Residue replacements in a nanobody modelled against a DUF1493 family protein

The target is a DUF1493 family protein from Cytophagales: MDNLERLTVLLEKHGVNRSKIKLTSTIQSFGFGPDEIDDFFDEFGETFHIDGKNYNYYDYFFEMVHPIYMIKDVYNRVFYPSKIKKLEITIDHLLRVIESGEWFKPIQQ

The starting binder is a nanobody, numbered sequentially along its chain: QVQLVESGGGLVQAGGSLRLSCAASGRTFTDYLMGWFRQAPGKERESVAAISSYFGTTHYADSVKGRFTISRDNSKNTVYLQMNSLKPEDTAVYYCAATSRPSRLDIENVAYWGQGTQVTVSS

Predicted structure:
């Protein structure tokens, strides 16, 4: 079973419809809650033997449980758009991480 | 079935640093999301930091973000909390906590608590 199929099976286990899983699809587009994101990445690390040492949740996802951060987030979008930009994690990037054996930041264009 | 033992607490001046350790005994340390809670006198116990089992995803309370760092060493069955730039408001008993996957580290889902270690920050 190749790594794309193994990753697809893992994503399906976490509730993602197989029809939505394309190389250009992003983890952010799958509708995960914060705890679901953490559970997925922990099982990803276990399944593919990837240490998340260089992974920072807040590079990719907003803090979601505190109203103050939601208000600051809207303010920053309007007045400081570069401050709130989050990196996207594609399926293709996850495959590159699997092949390298370690987490590294995706390159956004 | 899992025992958690904290160490490293003590008295420190404001602006100082402490490193807490939590040694876990028992089977399969990597089955648990690990973290730290704290409880100041007269206050509710609150989460401070959490770290996941394999990938090592970290989360922090806003009040400690940028000052505290959680880490784990699965080969030593140990979780650490590096506390820098300590403030008197950080004075509390600090508890190591473990919960099984899949879960968040919140107080209702904690499966095992340590006995606690006192941290006192003087001005």
């Amino acid at each position: 079973m190749d790594n794309l199929e193994r990753l697809t099976v893992l994503l399906e286990k976490h509730g993602v419809n197989r029809s939505k899983i394309k190389l250009t699809s992003t983890i952010q587009s799958f509708g995960f809650g914060p705890d679901e994101i953490d559970d997925f990445f922990d099982e990803f690390g276990e399944t593919f033997h990837i240490d998340g040492k260089n992974y920072n949740y807040y590079d990719y996802f907003f803090e979601m449980v505190h109203p103050i951060y939601m208000i600051k987030d809207v303010y920053n979008r309007v007045f400081y758009p570069s401050k709130i930009k989050k990196l996207e994690i594609t399926i293709d990037h996850l495959l590159r991480v699997i092949e390298s054996g370690e987490w590294f930041k995706p390159i956004q264009q | 079935q899992v025992q958690l033992v904290e160490s490293g607490g003590g008295l420190v001046q404001a602006g100082g640093s402490l490193r807490l350790s939590c040694a876990a005994s028992g089977r399969t340390f990597t089955d648990y999301l690990m973290g730290w809670f704290r409880q100041a006198p007269g206050k509710e116990r609150e989460s401070v930091a959490a770290i996941s089992s394999y990938f090592g995803t970290t989360h922090y309370a806003d009040s400690v973000k940028g000052r505290f760092t959680i880490s784990r060493d699965n080969s030593k069955n140990t979780v650490y909390l590096q506390m820098n730039s300590l403030k008197p408001e950080d004075t509390a008993v600090y508890y190591c906590a473990a919960t099984s996957r899949p879960s968040r580290l919140d107080i209702e889902n904690v499966a095992y608590w340590g006995q606690g270690t006192q941290v006192t920050v003087s001005s």

Every structure and every binding outcome described here is computed, not measured.

The first mutant combines L33A in CDR1 with P102R and D106Y in CDR3. In the starting binder, L33 and D106 make no steady contact with the target, and P102 only grazes target D39. The triple variant shows better predicted binding, and all three replacements enter the template. R102 now forms salt bridges with target D42 and E46, its side chain hydrogen-bonds to the backbone of D42, and it packs against D42 and E43. Y106 hydrogen-bonds to and packs against target D35, while A33 touches nothing. Placing a positive charge and removing a negative one probably suits this acidic surface, but the three contributions are not separated.

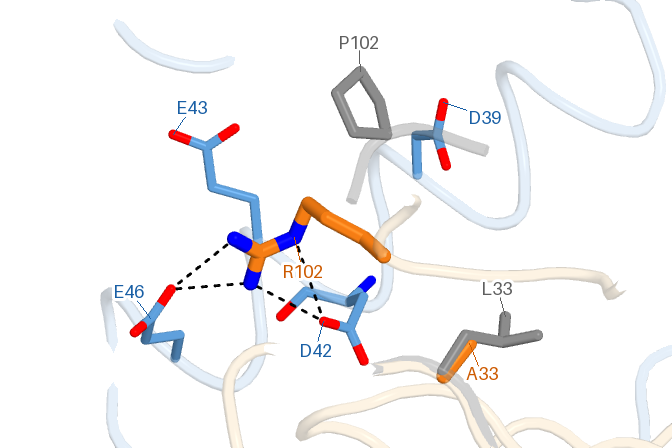
Close-up of L33A and P102R, with the old side chains gray, the new ones orange and target residues D39, D42, E43 and E46 blue. In every panel, a dashed line is a polar contact in that particular model; the text goes by what most predictions agree on, which may be fewer bonds.

The next mutant carries F55K in CDR2. F55 packs against target F41, D42, G45, I50, D51, G52, Y55 and W103, and its backbone hydrogen-bonds to D42 and to the backbone of G52. The F55K substitution is predicted to reduce affinity for the target by a wide margin, so the template stands. The model settles on no reliable placement, so no new contacts can be described. A charged lysine is likely a poor substitute for an aromatic ring among F41, I50, Y55 and W103.

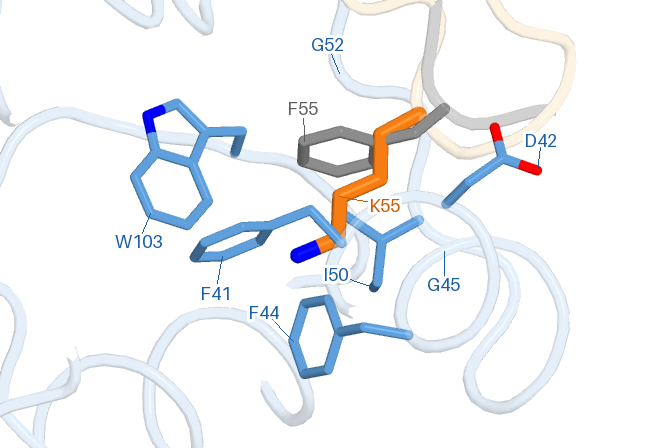
Close-up of F55K, with target residues F41, D42, F44, G45, I50, G52 and W103 drawn.

Y54R changes the neighboring CDR2 residue. Y54 packs against target G45 and E46, and its backbone hydrogen-bonds to D42. Relative to the template, predicted binding deteriorates severely, and Y54 is retained. R54 keeps the backbone hydrogen bond and gains a salt bridge with E46 and packing on D42. Elsewhere, however, binder R102 loses its packing on E43 and binder R104 its salt bridge with D35. The new arginine may disturb the positive residues already in place, though the contacts do not fully account for so large a drop.

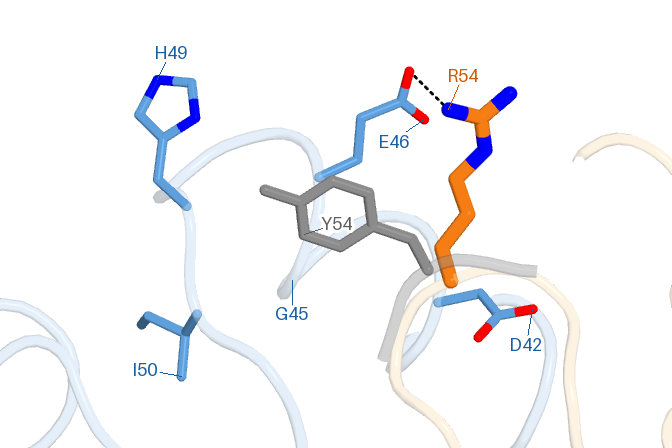
Close-up of Y54R, with target residues D42, G45, E46, H49 and I50 drawn.

Another mutant joins S52K and F55D in CDR2 with R101K in CDR3. S52 hydrogen-bonds to and packs against target D42, F55 holds the broad contacts listed above, and R101 forms a salt bridge with target D35. With the three replacements in place, the binder plausibly binds the target far worse, by prediction, and none is kept. The pose is too uncertain to read contacts from. An acidic side chain at position 55, close to target D42 and D51, is a likely contributor, but the mutant does not isolate it.

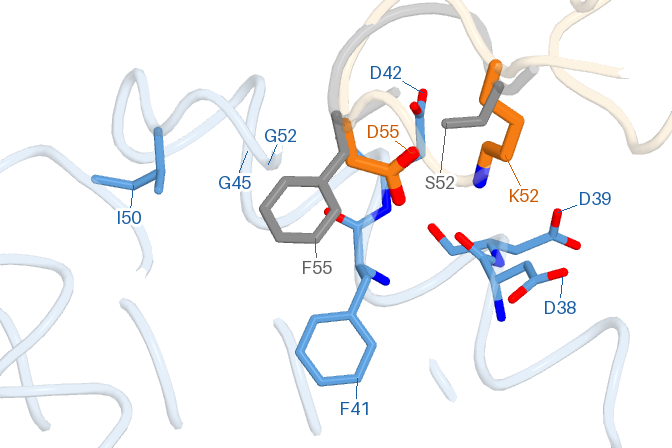
Close-up of S52K and F55D, with target residues D38, D39, F41, D42, G45, I50 and G52 drawn.

S103V alters a CDR3 residue that packs against target D38 and hydrogen-bonds to D39. The S103V variant shows essentially unchanged predicted binding, and the template keeps S103. V103 packs against both D38 and D39 but gives up the hydrogen bond, while R102 loses packing on D42 and E43. The added apolar contact may offset what is lost.

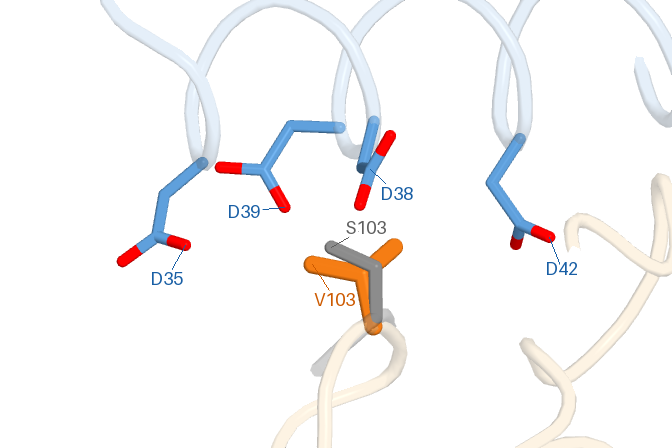
Close-up of S103V, with target residues D35, D38, D39 and D42 drawn.

S52R is the next single replacement, at the CDR2 serine that hydrogen-bonds to and packs against target D42. The substitution is predicted to reduce affinity for the target greatly, and S52 stays. R52 forms salt bridges with D38, D39 and D42, yet the backbone hydrogen bonds of S53 and Y54 to D42 disappear, as does the side-chain hydrogen bond of S53. The larger side chain may push the loop out of place, at a cost the new salt bridges do not repay.

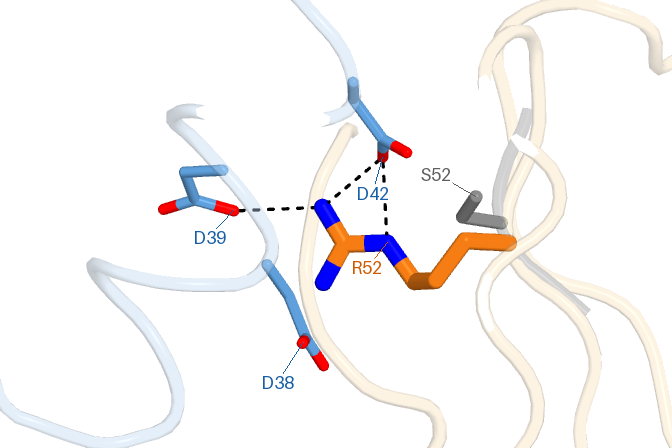
Close-up of S52R, with target residues D38, D39 and D42 drawn.

The following mutant combines F55M in CDR2 with R101A and R104K in CDR3. F55 fills its largely apolar site, R101 forms a salt bridge with target D35, and R104 forms salt bridges with D35 and D38, hydrogen-bonds to Y57 and packs against P34 and D38. Relative to the template, predicted binding deteriorates sharply, and no replacement is adopted. M55 no longer reaches F41, I50, D51 or W103 and loses the backbone pairing with G52. A101 touches nothing, and K104 only packs against D35. Loss of the aromatic ring and of the salt bridges could each contribute; the mutant cannot apportion them.

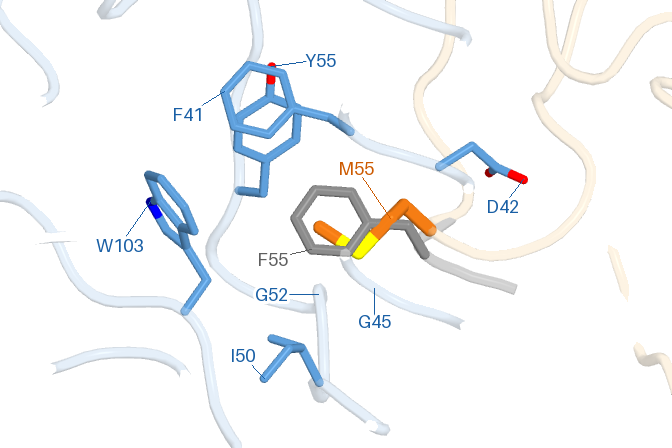
Close-up of F55M, with target residues F41, D42, G45, I50, G52, Y55 and W103 drawn.

S52R returns alongside R102G and A111L, both in CDR3. S52 contacts target D42, R102 holds its salt bridges with D42 and E46, and A111 makes no steady contact. With this trio in place, the binder plausibly binds the target much worse, again by prediction, and the template is unchanged. The interface is not modelled reliably enough to describe. S52R alone is already predicted to be very damaging, so the effects of R102G and A111L remain unknown.

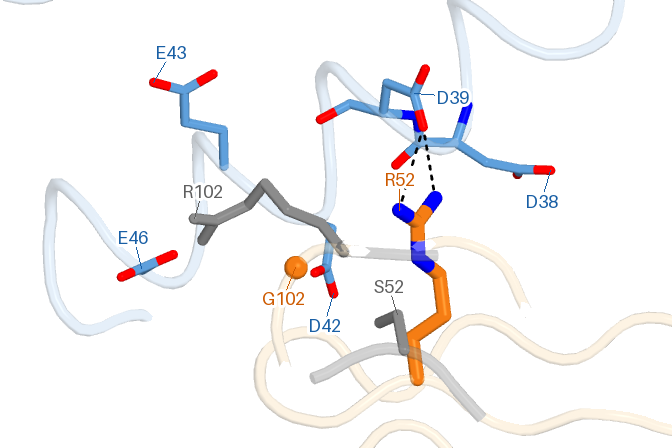
Close-up of S52R and R102G, with target residues D38, D39, D42, E43 and E46 drawn.

S103A trims the serine that packs against target D38 and hydrogen-bonds to D39. The S103A variant shows predicted binding about equal to the template's, and S103 is retained. A103 still packs against D38 but has no hydrogen bond to D39, which suggests that this bond adds little.

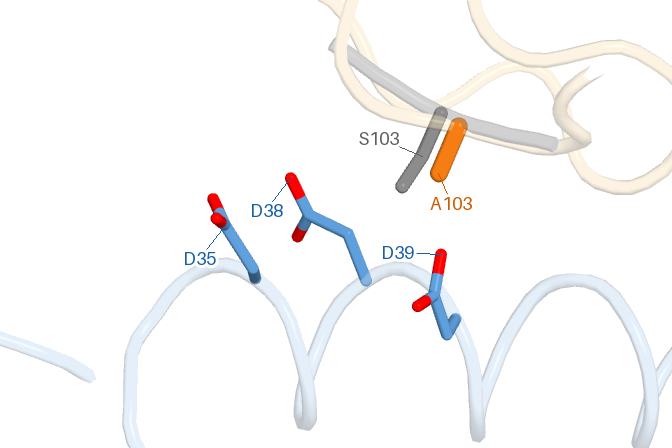
Close-up of S103A, with target residues D35, D38 and D39 drawn.

Y54D and F55L in CDR2 are now combined with Y106I in CDR3. Y54 packs against target G45 and E46, F55 occupies its broad site, and Y106 hydrogen-bonds to and packs against D35. The combined substitution is predicted to reduce affinity for the target strongly, and the template is not updated. No dependable pose emerges. An aspartate at position 54 would sit near target D42 and E46, where repulsion is likely, but its share of the loss is not resolved.

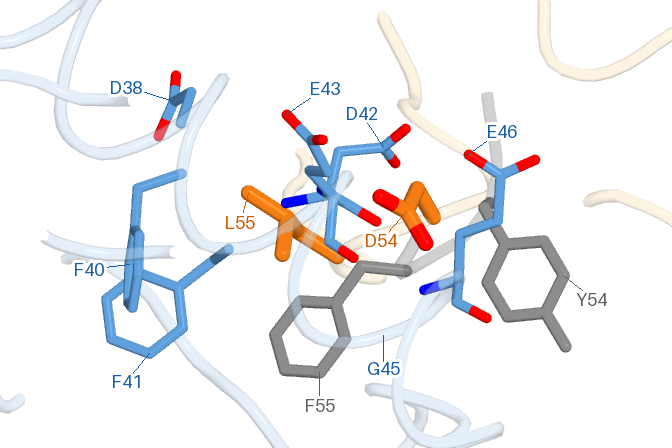
Close-up of Y54D and F55L, with target residues D38, F40, F41, D42, E43, G45 and E46 drawn.

G56H places a large side chain at a CDR2 glycine that makes only slight contact with target D42. Relative to the template, predicted binding persists about unchanged, and G56 remains. H56 lies at the margin of D42 and D51. Y54 exchanges packing on G45 for packing on D42 and a hydrogen bond to E46, and F55 exchanges D42 for F44. These small trades probably balance.

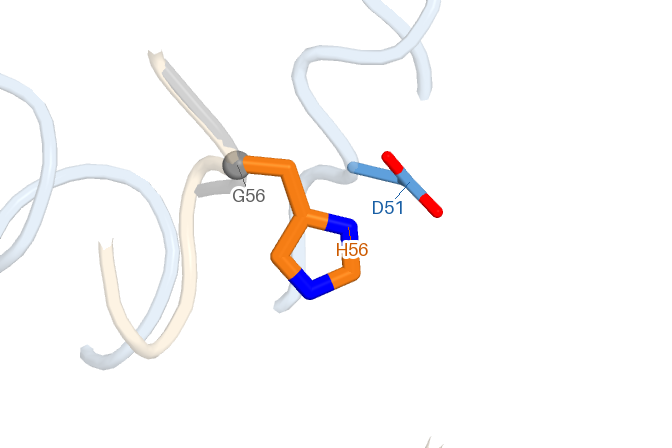
Close-up of G56H, with target residue D51 drawn.

T57K in CDR2 is tested together with R102I and R104M in CDR3. T57 packs against target Y55, R102 forms salt bridges with D42 and E46, and R104 does so with D35 and D38. With all three in place, the binder plausibly binds the target far worse, according to the prediction, and all are discarded. The model gives no trustworthy interface. Removing two positive charges that face acidic residues is a reasonable explanation, though T57K may also matter.

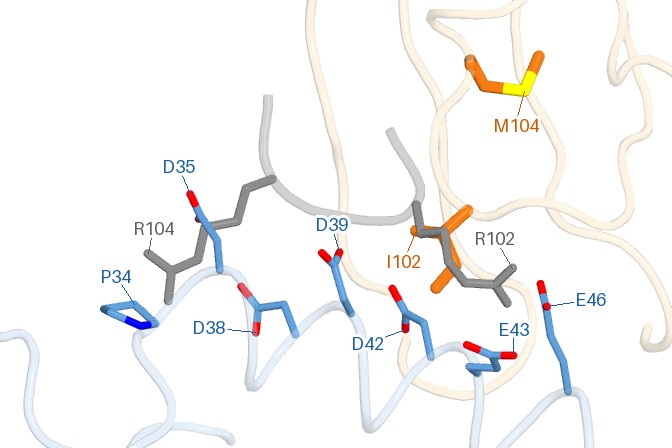
Close-up of R102I and R104M, with target residues P34, D35, D38, D39, D42, E43 and E46 drawn.

S103D puts an acid where serine packs against target D38 and hydrogen-bonds to D39. The S103D variant shows poorer predicted binding, and S103 is kept. D103 makes no steady contact; F55 loses W103 and R102 loses packing on D42, while T57 gains packing on Y57. Repulsion between D103 and the target's aspartates is the likely cause.

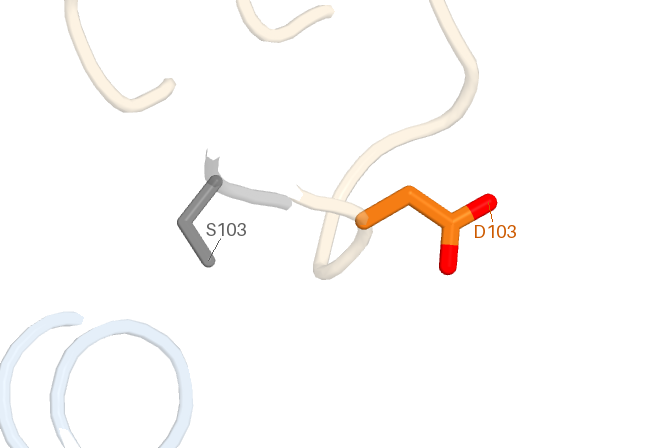
Close-up of S103D, with no target residue close enough to be drawn.

S103L places a larger apolar side chain at the same position, again replacing the contacts with target D38 and D39. The substitution is predicted to reduce affinity for the target, and the template still carries S103. L103 packs against D38 without the hydrogen bond to D39, and S53 loses its side-chain hydrogen bond to D42. Alanine and valine also lack the D39 bond without a predicted penalty, so leucine's greater size is the more likely problem.

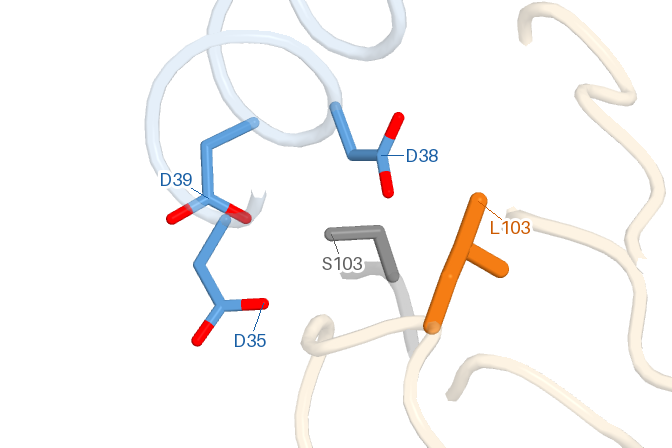
Close-up of S103L, with target residues D35, D38 and D39 drawn.

F55L is now examined alone, at the residue that packs against target F41, D42, G45, I50, D51, G52, Y55 and W103. Relative to the template, predicted binding deteriorates markedly, and F55 stays. L55 packs only against F41, D42 and Y55; it keeps the backbone hydrogen bond to D42 but loses the pairing with G52. R101 gains a salt bridge with D39, which evidently does not compensate. Leucine is apolar but smaller and not aromatic, so it probably fills the site poorly.

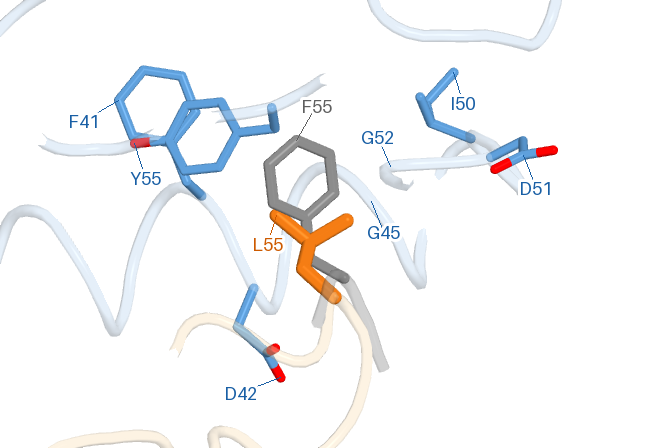
Close-up of F55L, with target residues F41, D42, G45, I50, D51, G52 and Y55 drawn.

S53A removes the hydroxyl of a CDR2 serine whose side chain and backbone both hydrogen-bond to target D42. With S53A in place, the binder plausibly binds the target better, by prediction, and A53 joins the template. The backbone hydrogen bond persists, the side-chain one is gone, and F55 loses packing on W103. The contacts only diminish, so they do not explain the gain; they suggest merely that the hydroxyl is dispensable.

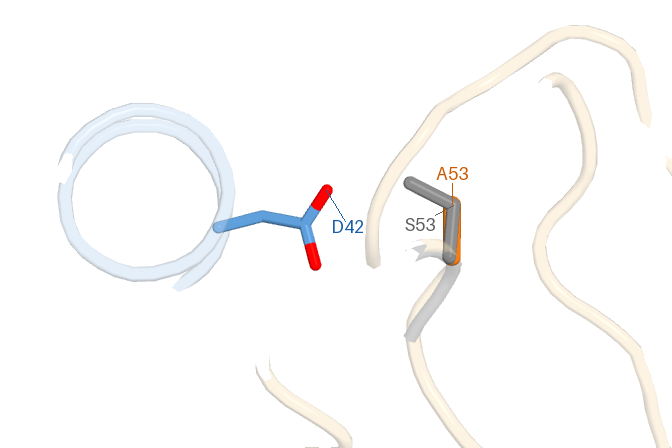
Close-up of S53A, with target residue D42 drawn.

S100E changes a CDR3 residue that makes no steady contact with the target. The S100E variant shows better predicted binding, and E100 is carried forward. E100 itself still touches nothing, but F55 packs against W103 again and H59 gains packing on Y58. Any benefit is presumably indirect, and the contacts do not establish its origin.

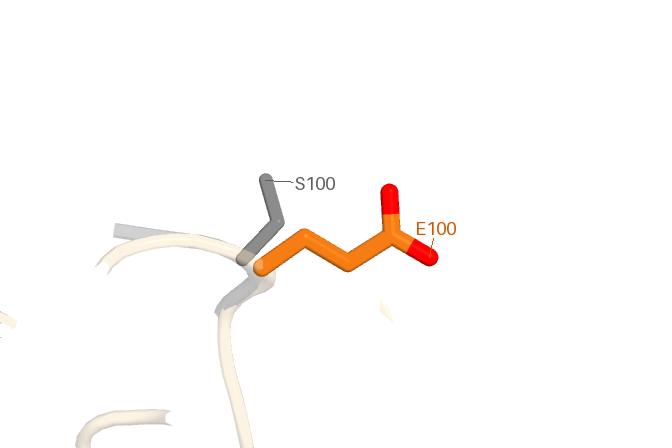
Close-up of S100E, with no target residue close enough to be drawn.

Y54F removes the hydroxyl from Y54, which in the current template packs against target D42 and E46, hydrogen-bonds to E46 through its side chain and to D42 through its backbone. The substitution is predicted to be neutral with respect to affinity for the target, and Y54 is retained. F54 preserves everything except the hydrogen bond to E46, so the aromatic ring probably matters more than the hydroxyl.

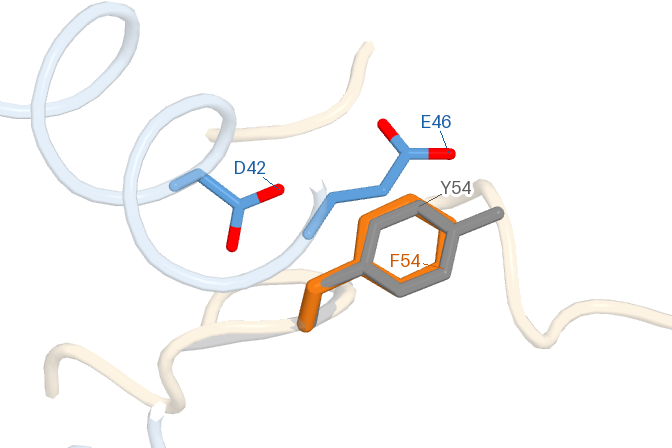
Close-up of Y54F, with target residues D42 and E46 drawn.

The best design therefore carries L33A, S53A, S100E, P102R and D106Y, and its predicted binding is far better than that of the starting nanobody: QVQLVESGGGLVQAGGSLRLSCAASGRTFTDYAMGWFRQAPGKERESVAAISAYFGTTHYADSVKGRFTISRDNSKNTVYLQMNSLKPEDTAVYYCAATERRSRLYIENVAYWGQGTQVTVSS

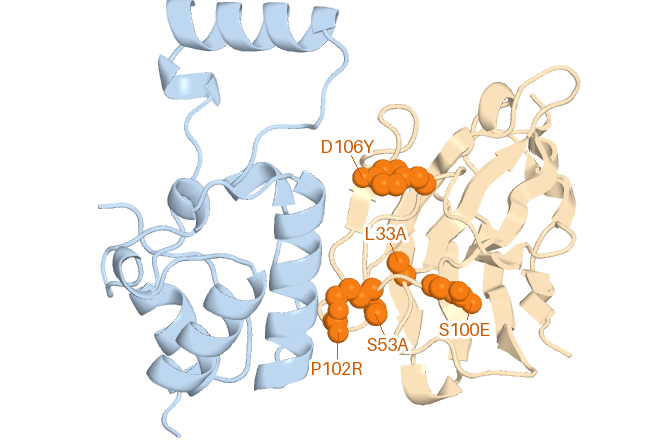
The whole final complex, with the target pale blue, the binder pale orange and the side chains that differ from the start shown as orange spheres.

For this target, the predictions favor a binder that pairs one aromatic anchor with well-placed positive charge. Position 55 needs phenylalanine to fill the site formed by target F41, I50, Y55 and W103; lysine and leucine each fail there alone, and aspartate and methionine appear only in failing combinations. Position 54 favors an aromatic ring, with or without a hydroxyl, over arginine. Position 52 should stay small, since arginine is costly despite its new salt bridges, and position 53 tolerates, and may prefer, alanine. In CDR3, arginines at 102 and 104 match target D35, D38, D42 and E46, and Y106 adds contact with D35, although none of these is tested in isolation. Position 103 accepts serine, alanine or valine, but not aspartate or leucine. The main things to avoid are acids facing the target's acidic helices, bulk at positions 52 and 103, and the assumption that any added positive charge helps. The gains from S53A and S100E are best treated as predictions without a clear contact-based cause.